Designing a nanobody against the enamine deaminase RidA

An aspartate sits on a helix of RidA, a YjgF/YER057c/UK114 family protein from the Terrabacteria group, with arginines just beyond it and acidic loops nearby. This is our site.

Target: MSHLERVDPPELARASGFSHAVVAQPGRTVFLAGQTAMDAEGRIVGGDVVAQFEQALGNLLTALRTAGGEPAHLASLTVYAVDLADYRARARDVGAVWRRLVGSDYPAMAGIGVARLWDDEALVEVQGTAVLPD

Starting nanobody: QVQLVESGGALVQPGGSLRLSCAASGRTSSIGSMRWYRQAPGKEREWVAYISSSGDIKLYEDSVKGRFTISRDDARNTVYLQMNSLKPEDTAVYYCAATGLRDGEGYEYWGQGTQVTVSS

Backbone model:
């Protein structure tokens, strides 16, 4: 029995690369801070949006693992991009990163274009919530 | 379809300057971010500089910060790399890349490269 139930209502457009909703059994909720492509030395690394997405997602998954979770425990994720059209154009490459780091389990997700992120060099930021089984 | 052609590579002495150009042709209204990469003999290709679709965000690899400047001229569909204070370690083939903005397209248009040699 899965701790997270992924819901795809037939009344909505078919989801690809996300879940329309995620229902969690009772457990420990983990609120994950937004992550950019910051390395351990505090520098934004990666020369395009896909490279930065990989680093940012890796940072978020590191925080999740440290809190006792696994990638499949992600229930919700928001992606913020300063160049949303560029991010969308790279959807296949972003999907390949997701499959490599997380697999085929998709949280409820949004992708949002923003004017700026906190760090001038950041192209993308990811923020999420996970629910761990007890 | 987009085609990219780099130009401006040359032999220069240490401390010199060059300006590389990368001209795009074809369906250029679909071009997003643009980037420069370089590959020295026996090394892997490395990222050098990035410019966003709007031109508002410019990023540089640490070893070129303060020496290289990326810019774009959308009227001419061209991206530039101004390279100042050149060092022997900047010797490489320089490649231009561009992201196509059509939905669901993966990556990427690449040029054929232009040789930069920094040598006394």
């Amino acid at each position: 029995m899965s701790h997270l139930e992924r819901v795809d209502p037939p009344e909505l457009a078919r989801a690809s690369g996300f879940s329309h909703a995620v229902v969690a059994q009772p457990g420990r909720t983990v609120f994950l801070a937004g992550q950019t492509a910051m390395d351990a030395e505090g520098r934004i690394v990666g020369g395009d949006v896909v490279a930065q997405f990989e680093q940012a997602l890796g940072n978020l998954l590191t925080a999740l693992r440290t809190a006792g979770g696994e990638p499949a425990h992600l229930a919700s994720l928001t992606v913020y991009a300063v160049d949303l059209a560029d991010y969308r154009a790279r959807a296949r490459d972003v999907g390949a990163v997701w499959r490599r780091l997380v697999g085929s389990d998709y949280p409820a997700m949004a992708g949002i274009g923003v004017a700026r992120l906190w760090d001038d060099e950041a192209l993308v930021e990811v923020q999420g919530t996970a629910v761990l089984p007890d | 379809q987009v085609q990219l052609v780099e130009s401006g590579g040359a032999l220069v002495q240490p401390g010199g300057s060059l300006r590389l150009s990368c001209a795009a042709s074809g369906r250029t209204s679909s071009i997003g971010s643009m980037r420069w990469y370089r590959q020295a003999p026996g090394k892997e290709r490395e990222w050098v500089a990035y410019i966003s679709s709007s031109g508002d965000i410019k990023l540089y690899e640490d070893s070129v910060k303060g020496r290289f400047t990326i810019s774009r001229d959308d009227a001419r569909n061209t991206v530039y790399l101004q390279m100042n204070s050149l060092k022997p370690e900047d010797t490489a083939v320089y490649y231009c890349a561009a992201t196509g903005l059509r939905d669901g397209e993966g990556y990427e248009y690449w040029g054929q490269g232009t040789q930069v040699t920094v040598s006394s």

Every structure here is predicted, and every binding verdict is computed from those structures, not measured. Numbering runs sequentially along each chain, with no antibody scheme.

That aspartate is target D86. Replacements are always in the binder, and each variant is built from and compared with the reference, the best design so far.

Q: T28 in CDR1 and Y107 in CDR3 make no steady target contact. What does T28I + Y107I do to binding?

A: Predicted binding is reduced. I28 remains unengaged, I107 grazes target A89, and binder K65 and T99 lose contact with target E121 and D86, respectively. The cost may be indirect.

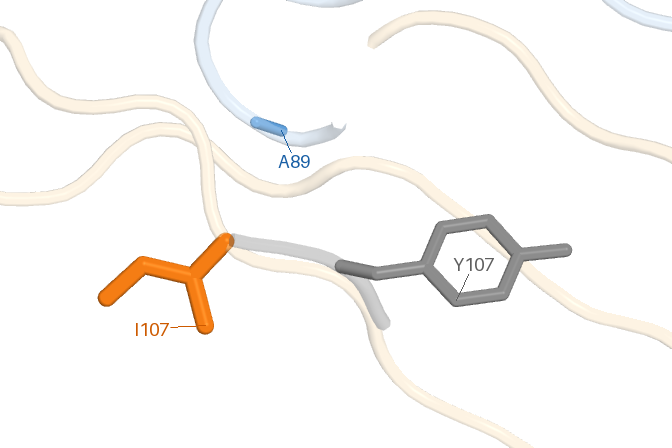
Y107I beside target A89, with the old binder laid onto the new pose, the old side chain gray, the new orange and the target blue. Only one of the repeated predictions is pictured each time, with dashes for its possible hydrogen bonds; the text follows the consensus of the predictions, so the two can differ.

Q: In CDR3, T99 rests against target D86 and R90, while D103 brushes target R88. Is T99D + D103F likely to hurt?

A: Yes, it is predicted to hurt badly. No reliable pose emerges, though a new carboxylate beside target D86 would plausibly be repelled.

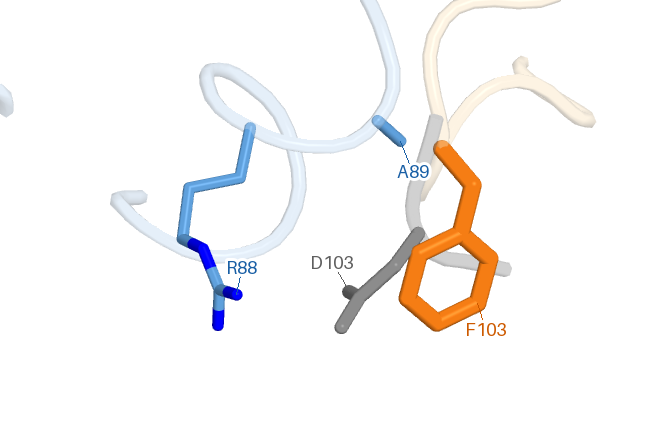
D103F near target R88 and A89, laid onto the reference pose.

Q: S33 in CDR1 and S53 in CDR2 hydrogen-bond to target D86 and D83, respectively, through both backbone and side chain. True or false: S33N + S53N outperforms the reference?

A: False, it is expected to fall far short. The complex cannot be modelled with confidence. Asparagine may be too long where the backbone approaches so closely.

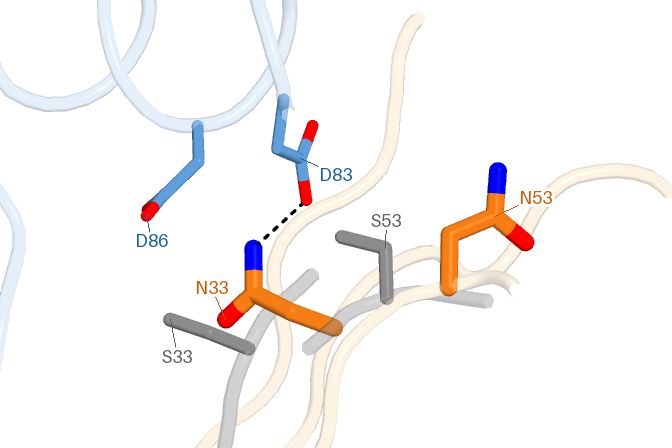
S33N + S53N with target D83 and D86.

Q: S33 bonds to target D86, and binder Y107 has no steady partner. Does S33Y + Y107A gain or lose affinity?

A: It loses heavily in the prediction, with no dependable pose. A ring probably overfills the serine's space, though the alanine may contribute.

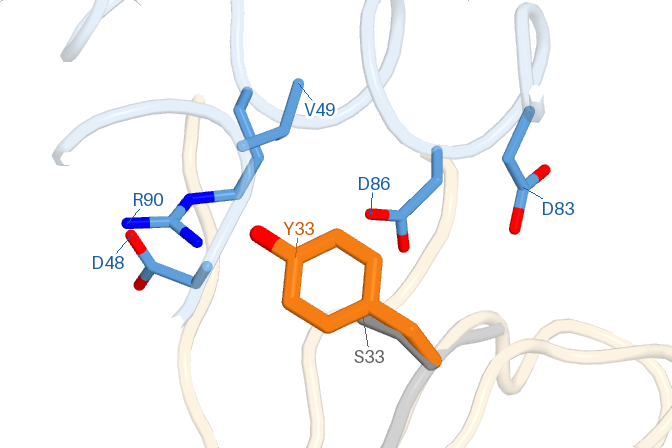
S33Y on the reference pose, near target D48, D83, D86 and R90.

Q: I57 in CDR2 lies against target V82 and L123, while binder Y107 is unengaged. How would you summarise the effect of I57V + Y107R?

A: Computed binding is essentially unaltered, so the reference stays. V57 keeps target L123 but leaves V82, R107 finds no partner, and binder T99 leaves target D86. The lost contacts appear dispensable.

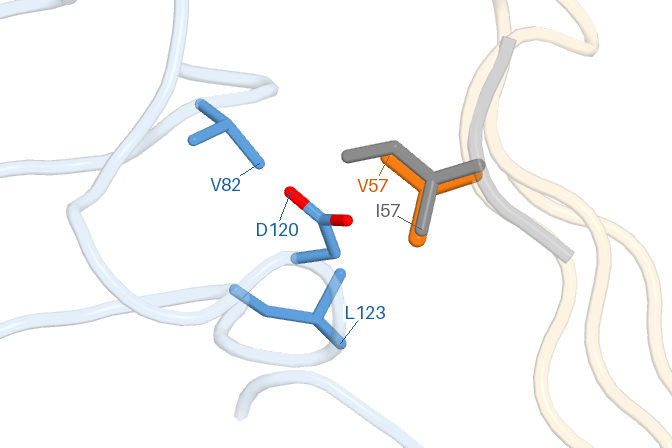
I57V with target V82, D120 and L123.

Q: T99 touches target D86 and R90, and binder Y107 holds nothing. Could you tell me whether T99R + Y107W harms the interaction?

A: Yes, severe harm is predicted, and no trustworthy pose is found. Arginine could crowd this position and repel target R90, but its effect is not separated from the tryptophan's.

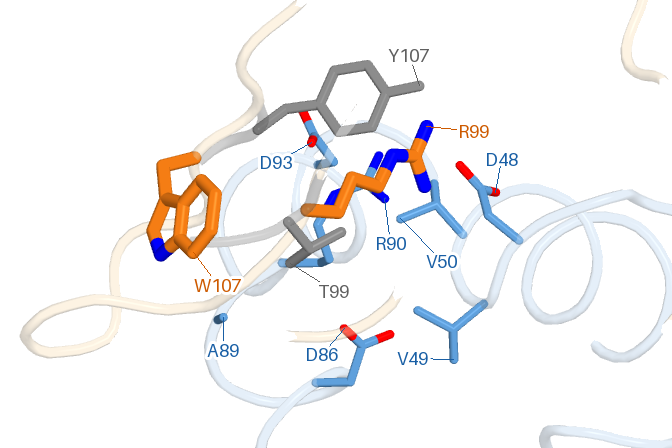
T99R + Y107W on the reference pose, near target D48, D86, R90 and D93.

Q: G32 in CDR1 only skims target D86, and D56 in CDR2 has no lasting contact. True or false: G32T + D56N beats the reference?

A: True, by a wide predicted margin, and both replacements carry forward. T32 nestles against target A85 and D86 and hydrogen-bonds to D86. Binder Y50 also gains a bond to that aspartate, and binder L101 reaches target R88 and A89. Threonine's hydroxyl and methyl plausibly suit an acid beside an alanine. N56 stays unengaged, but removing a negative charge could also help against an acidic site.

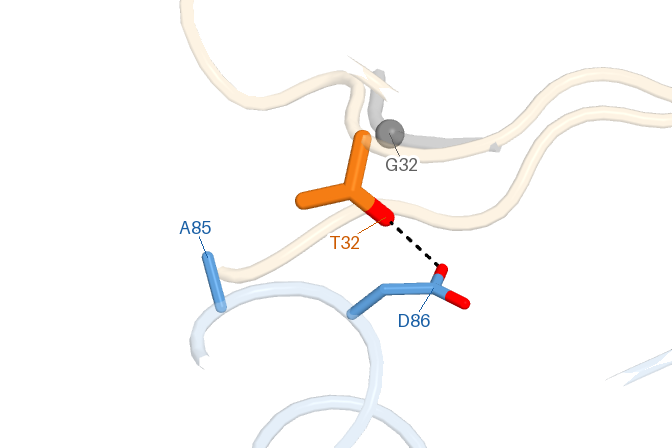
G32T with target A85 and D86.

Q: I57 contacts target V82 and L123, and L101 in CDR3 covers target A85, R88 and A89. Is I57L + L101F likely to gain or lose affinity?

A: Neither; modelled affinity holds, and we keep the reference. L57 retains only target L123, and F101 only target A89. Both positions seem to tolerate another hydrophobic shape.

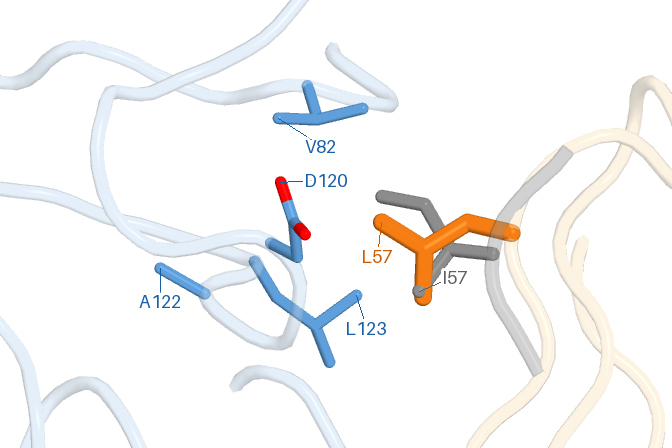
I57L with target V82, D120, A122 and L123.

Q: In CDR3, T99 now leans on target R90, and G100 grazes target A89. What is the binding consequence of T99A + G100A?

A: Predicted binding is enhanced, and this becomes the reference. The alanines keep the same contacts, while binder E108 comes near the like-charged target D93, so contacts do not explain the gain. Perhaps the pair steadies the loop.

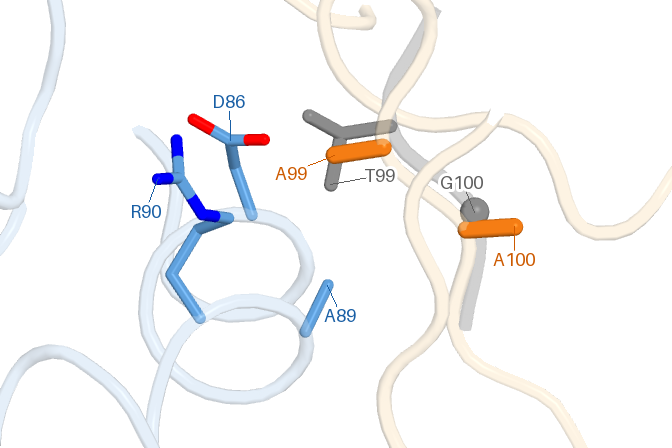
T99A + G100A with target D86, A89 and R90.

Q: T32 touches target A85 and bonds to D86, while binder A99 meets target R90. Would T32S + A99T hurt?

A: Yes, greatly, according to the prediction. S32 keeps its bond to target D86 but loses A85, T99 still meets target R90, and binder R35 loses a salt bridge to target D48. The missing methyl at 32 may matter, as may the restored bulk at 99.

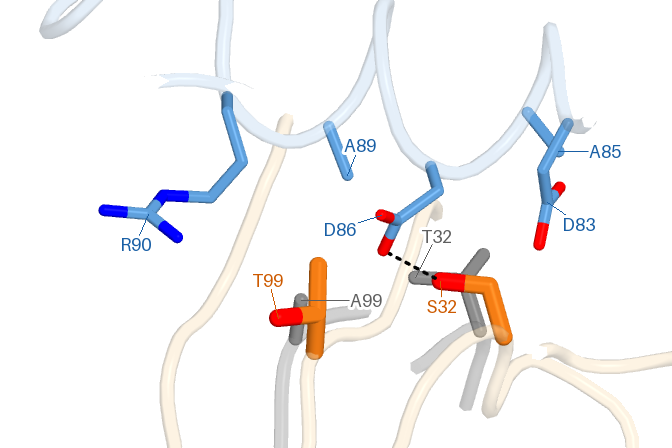
T32S + A99T near target A85, D86 and R90.

Q: S53 bonds to target D83, and E108 in CDR3 forms a salt bridge with target R90, close to D93. True or false: S53Q + E108V binds better than the reference?

A: False, it is computed to bind far worse. Q53 keeps only the backbone bond, V108 touches target R90 without pairing its charge, and binder K65 loses target E121. These polar losses probably outweigh any relief from repulsion by target D93.

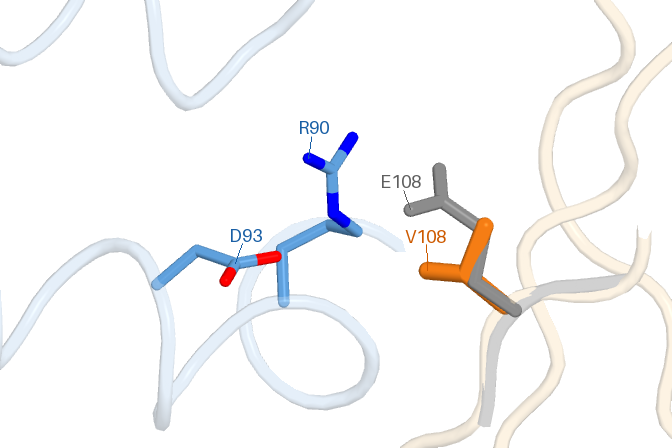
E108V with target R90 and D93.

Q: S33 hydrogen-bonds to target D86, and G106 in CDR3 brushes target A89. Which way does affinity go with S33A + G106A?

A: Expected affinity drops sharply. A33 keeps the backbone bond but has no hydroxyl to offer. Binder A106 and T32 settle against target A89, and binder S52 against target D83, while binder L101 leaves target A85 and E108 loses its salt bridge. Added packing apparently cannot make up for the losses.

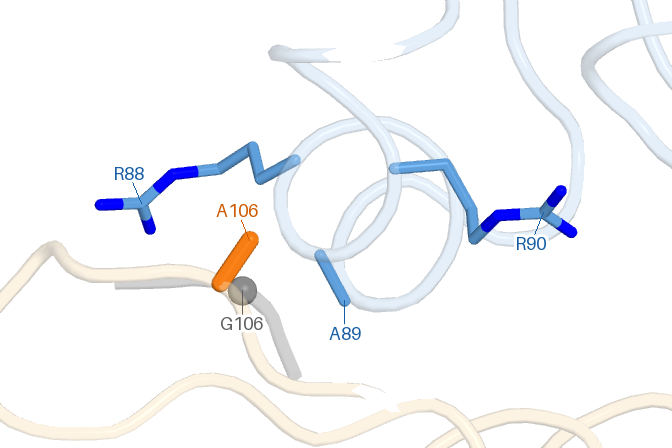
G106A with target R88, A89 and R90.

Q: L101 lies along target A85, R88 and A89, and binder E108 pairs with target R90. What follows for binding from L101W + E108Y?

A: Predicted binding is much reduced, with no credible pose. Large rings may fit poorly against the helix, and tyrosine cannot supply the glutamate's charge.

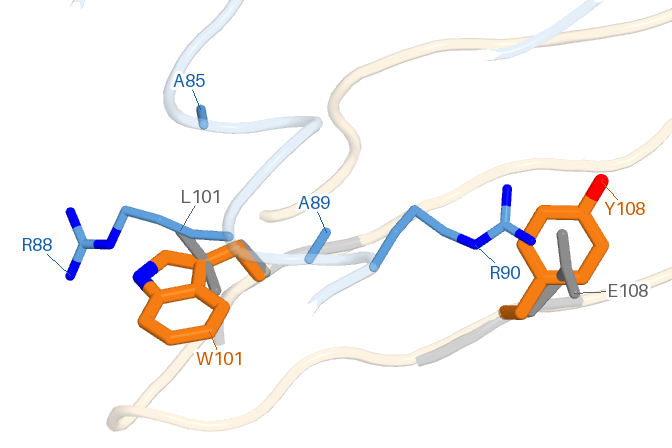
L101W + E108Y with target A85, R88, A89 and R90.

Q: S33 bonds to target D86, and S52 in CDR2 just reaches target D83. Might S33R + S52N damage the interaction?

A: Yes, the predicted damage is large, and the pose is uncertain. Arginine complements an aspartate in charge, but position 33 probably lacks room for it.

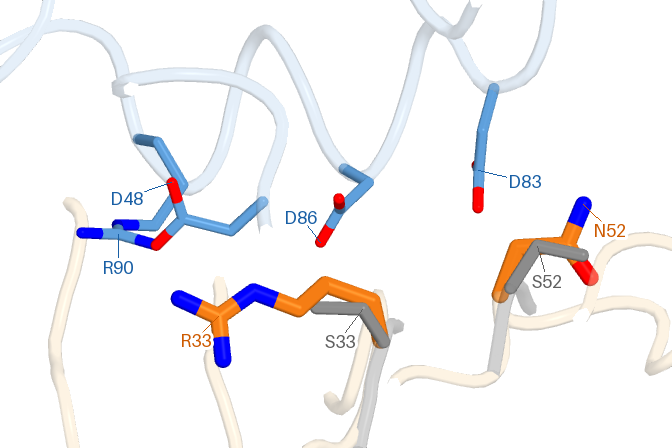
S33R + S52N on the reference pose, with target D48, D83, D86 and R90.

Q: In CDR2, Y50 covers target G47, D48 and L123 and bonds to D86, while L59 touches target E121 and L123. True or false: Y50V + L59D outperforms the reference?

A: False, it is predicted to underperform badly, without a convincing pose. Valine likely cannot span the tyrosine's surface, and aspartate would put negative charge beside target E121.

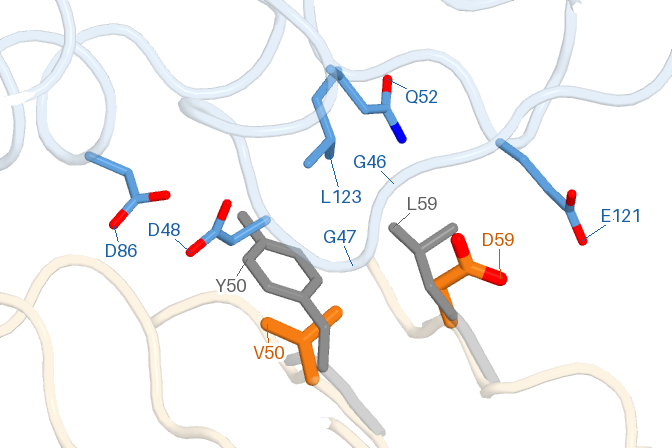
Y50V + L59D on the reference pose, near target G47, D48, D86, E121 and L123.

Q: T32 sits against target A85 and bonds to D86, while binder A100 skims target A89. Does T32K + A100Y gain or lose affinity?

A: It is expected to lose affinity. K32 keeps the packing but not the hydrogen bond, and Y100 still only skims target A89. Binder S33 and R35 gain packing against target D86 and D48, respectively, which may not compensate for the missing bond.

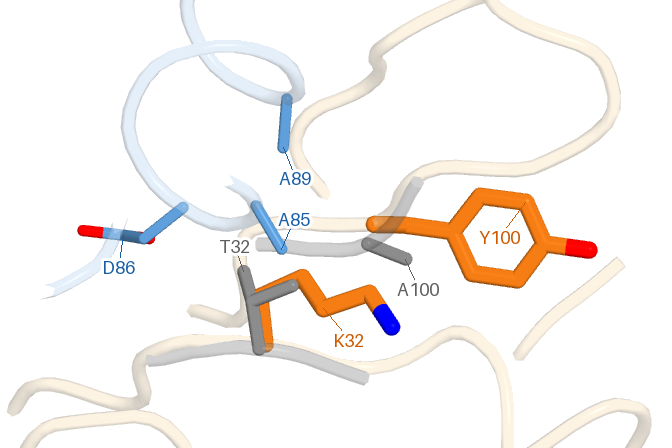
T32K + A100Y with target A85, D86 and A89.

Q: S53 bonds to target D83, and E105 in CDR3 grazes target R92. How would you sum up S53N + E105D?

A: Modelled binding is greatly reduced. N53 scarcely reaches target D83, D105 has no steady partner, and binder S33 loses its backbone bond to target D86. A longer side chain at 53 may push both loops out of place.

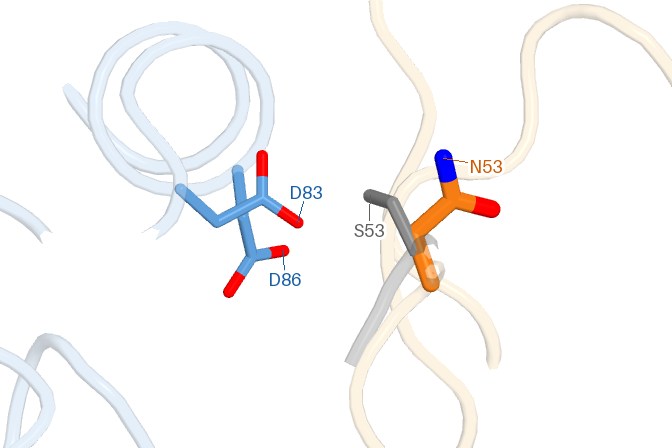
S53N with target D83 and D86.

The best design overall is G32T + D56N + T99A + G100A, which has a confidently modelled interface and is predicted to bind far better than the start.

Final nanobody: QVQLVESGGALVQPGGSLRLSCAASGRTSSITSMRWYRQAPGKEREWVAYISSSGNIKLYEDSVKGRFTISRDDARNTVYLQMNSLKPEDTAVYYCAAAALRDGEGYEYWGQGTQVTVSS

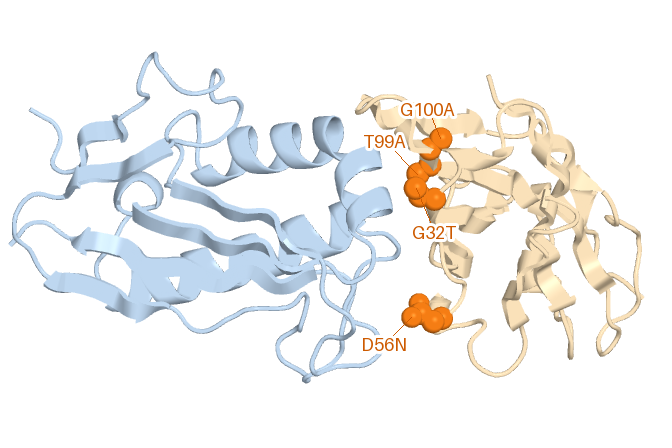
The final complex, with the target pale blue, the binder pale orange and side chains that differ from the start as orange spheres.

The predictions favor small hydroxyl side chains facing the target's aspartates: binder T32 and S33 at D86, and binder S53 at D83. They also favor keeping binder Y50, which spans the target's loops and reaches D86, and an acid at binder 108 opposite target R90. Binder R35 and K65 add salt bridges to target D48 and E121, and framework W47 holds target G47, though no variant replaces these.

Hydrophobic side chains suit binder 57, 59 and 101, with some freedom of shape at 57 and 101, and alanines together suit 99 and 100. Because replacements come in pairs, individual preferences remain inferences. With that caution, the predictions argue against enlarging binder 33 or 53, putting charge at 32, 59 or 99, and giving up hydrogen bonds or salt bridges for extra packing.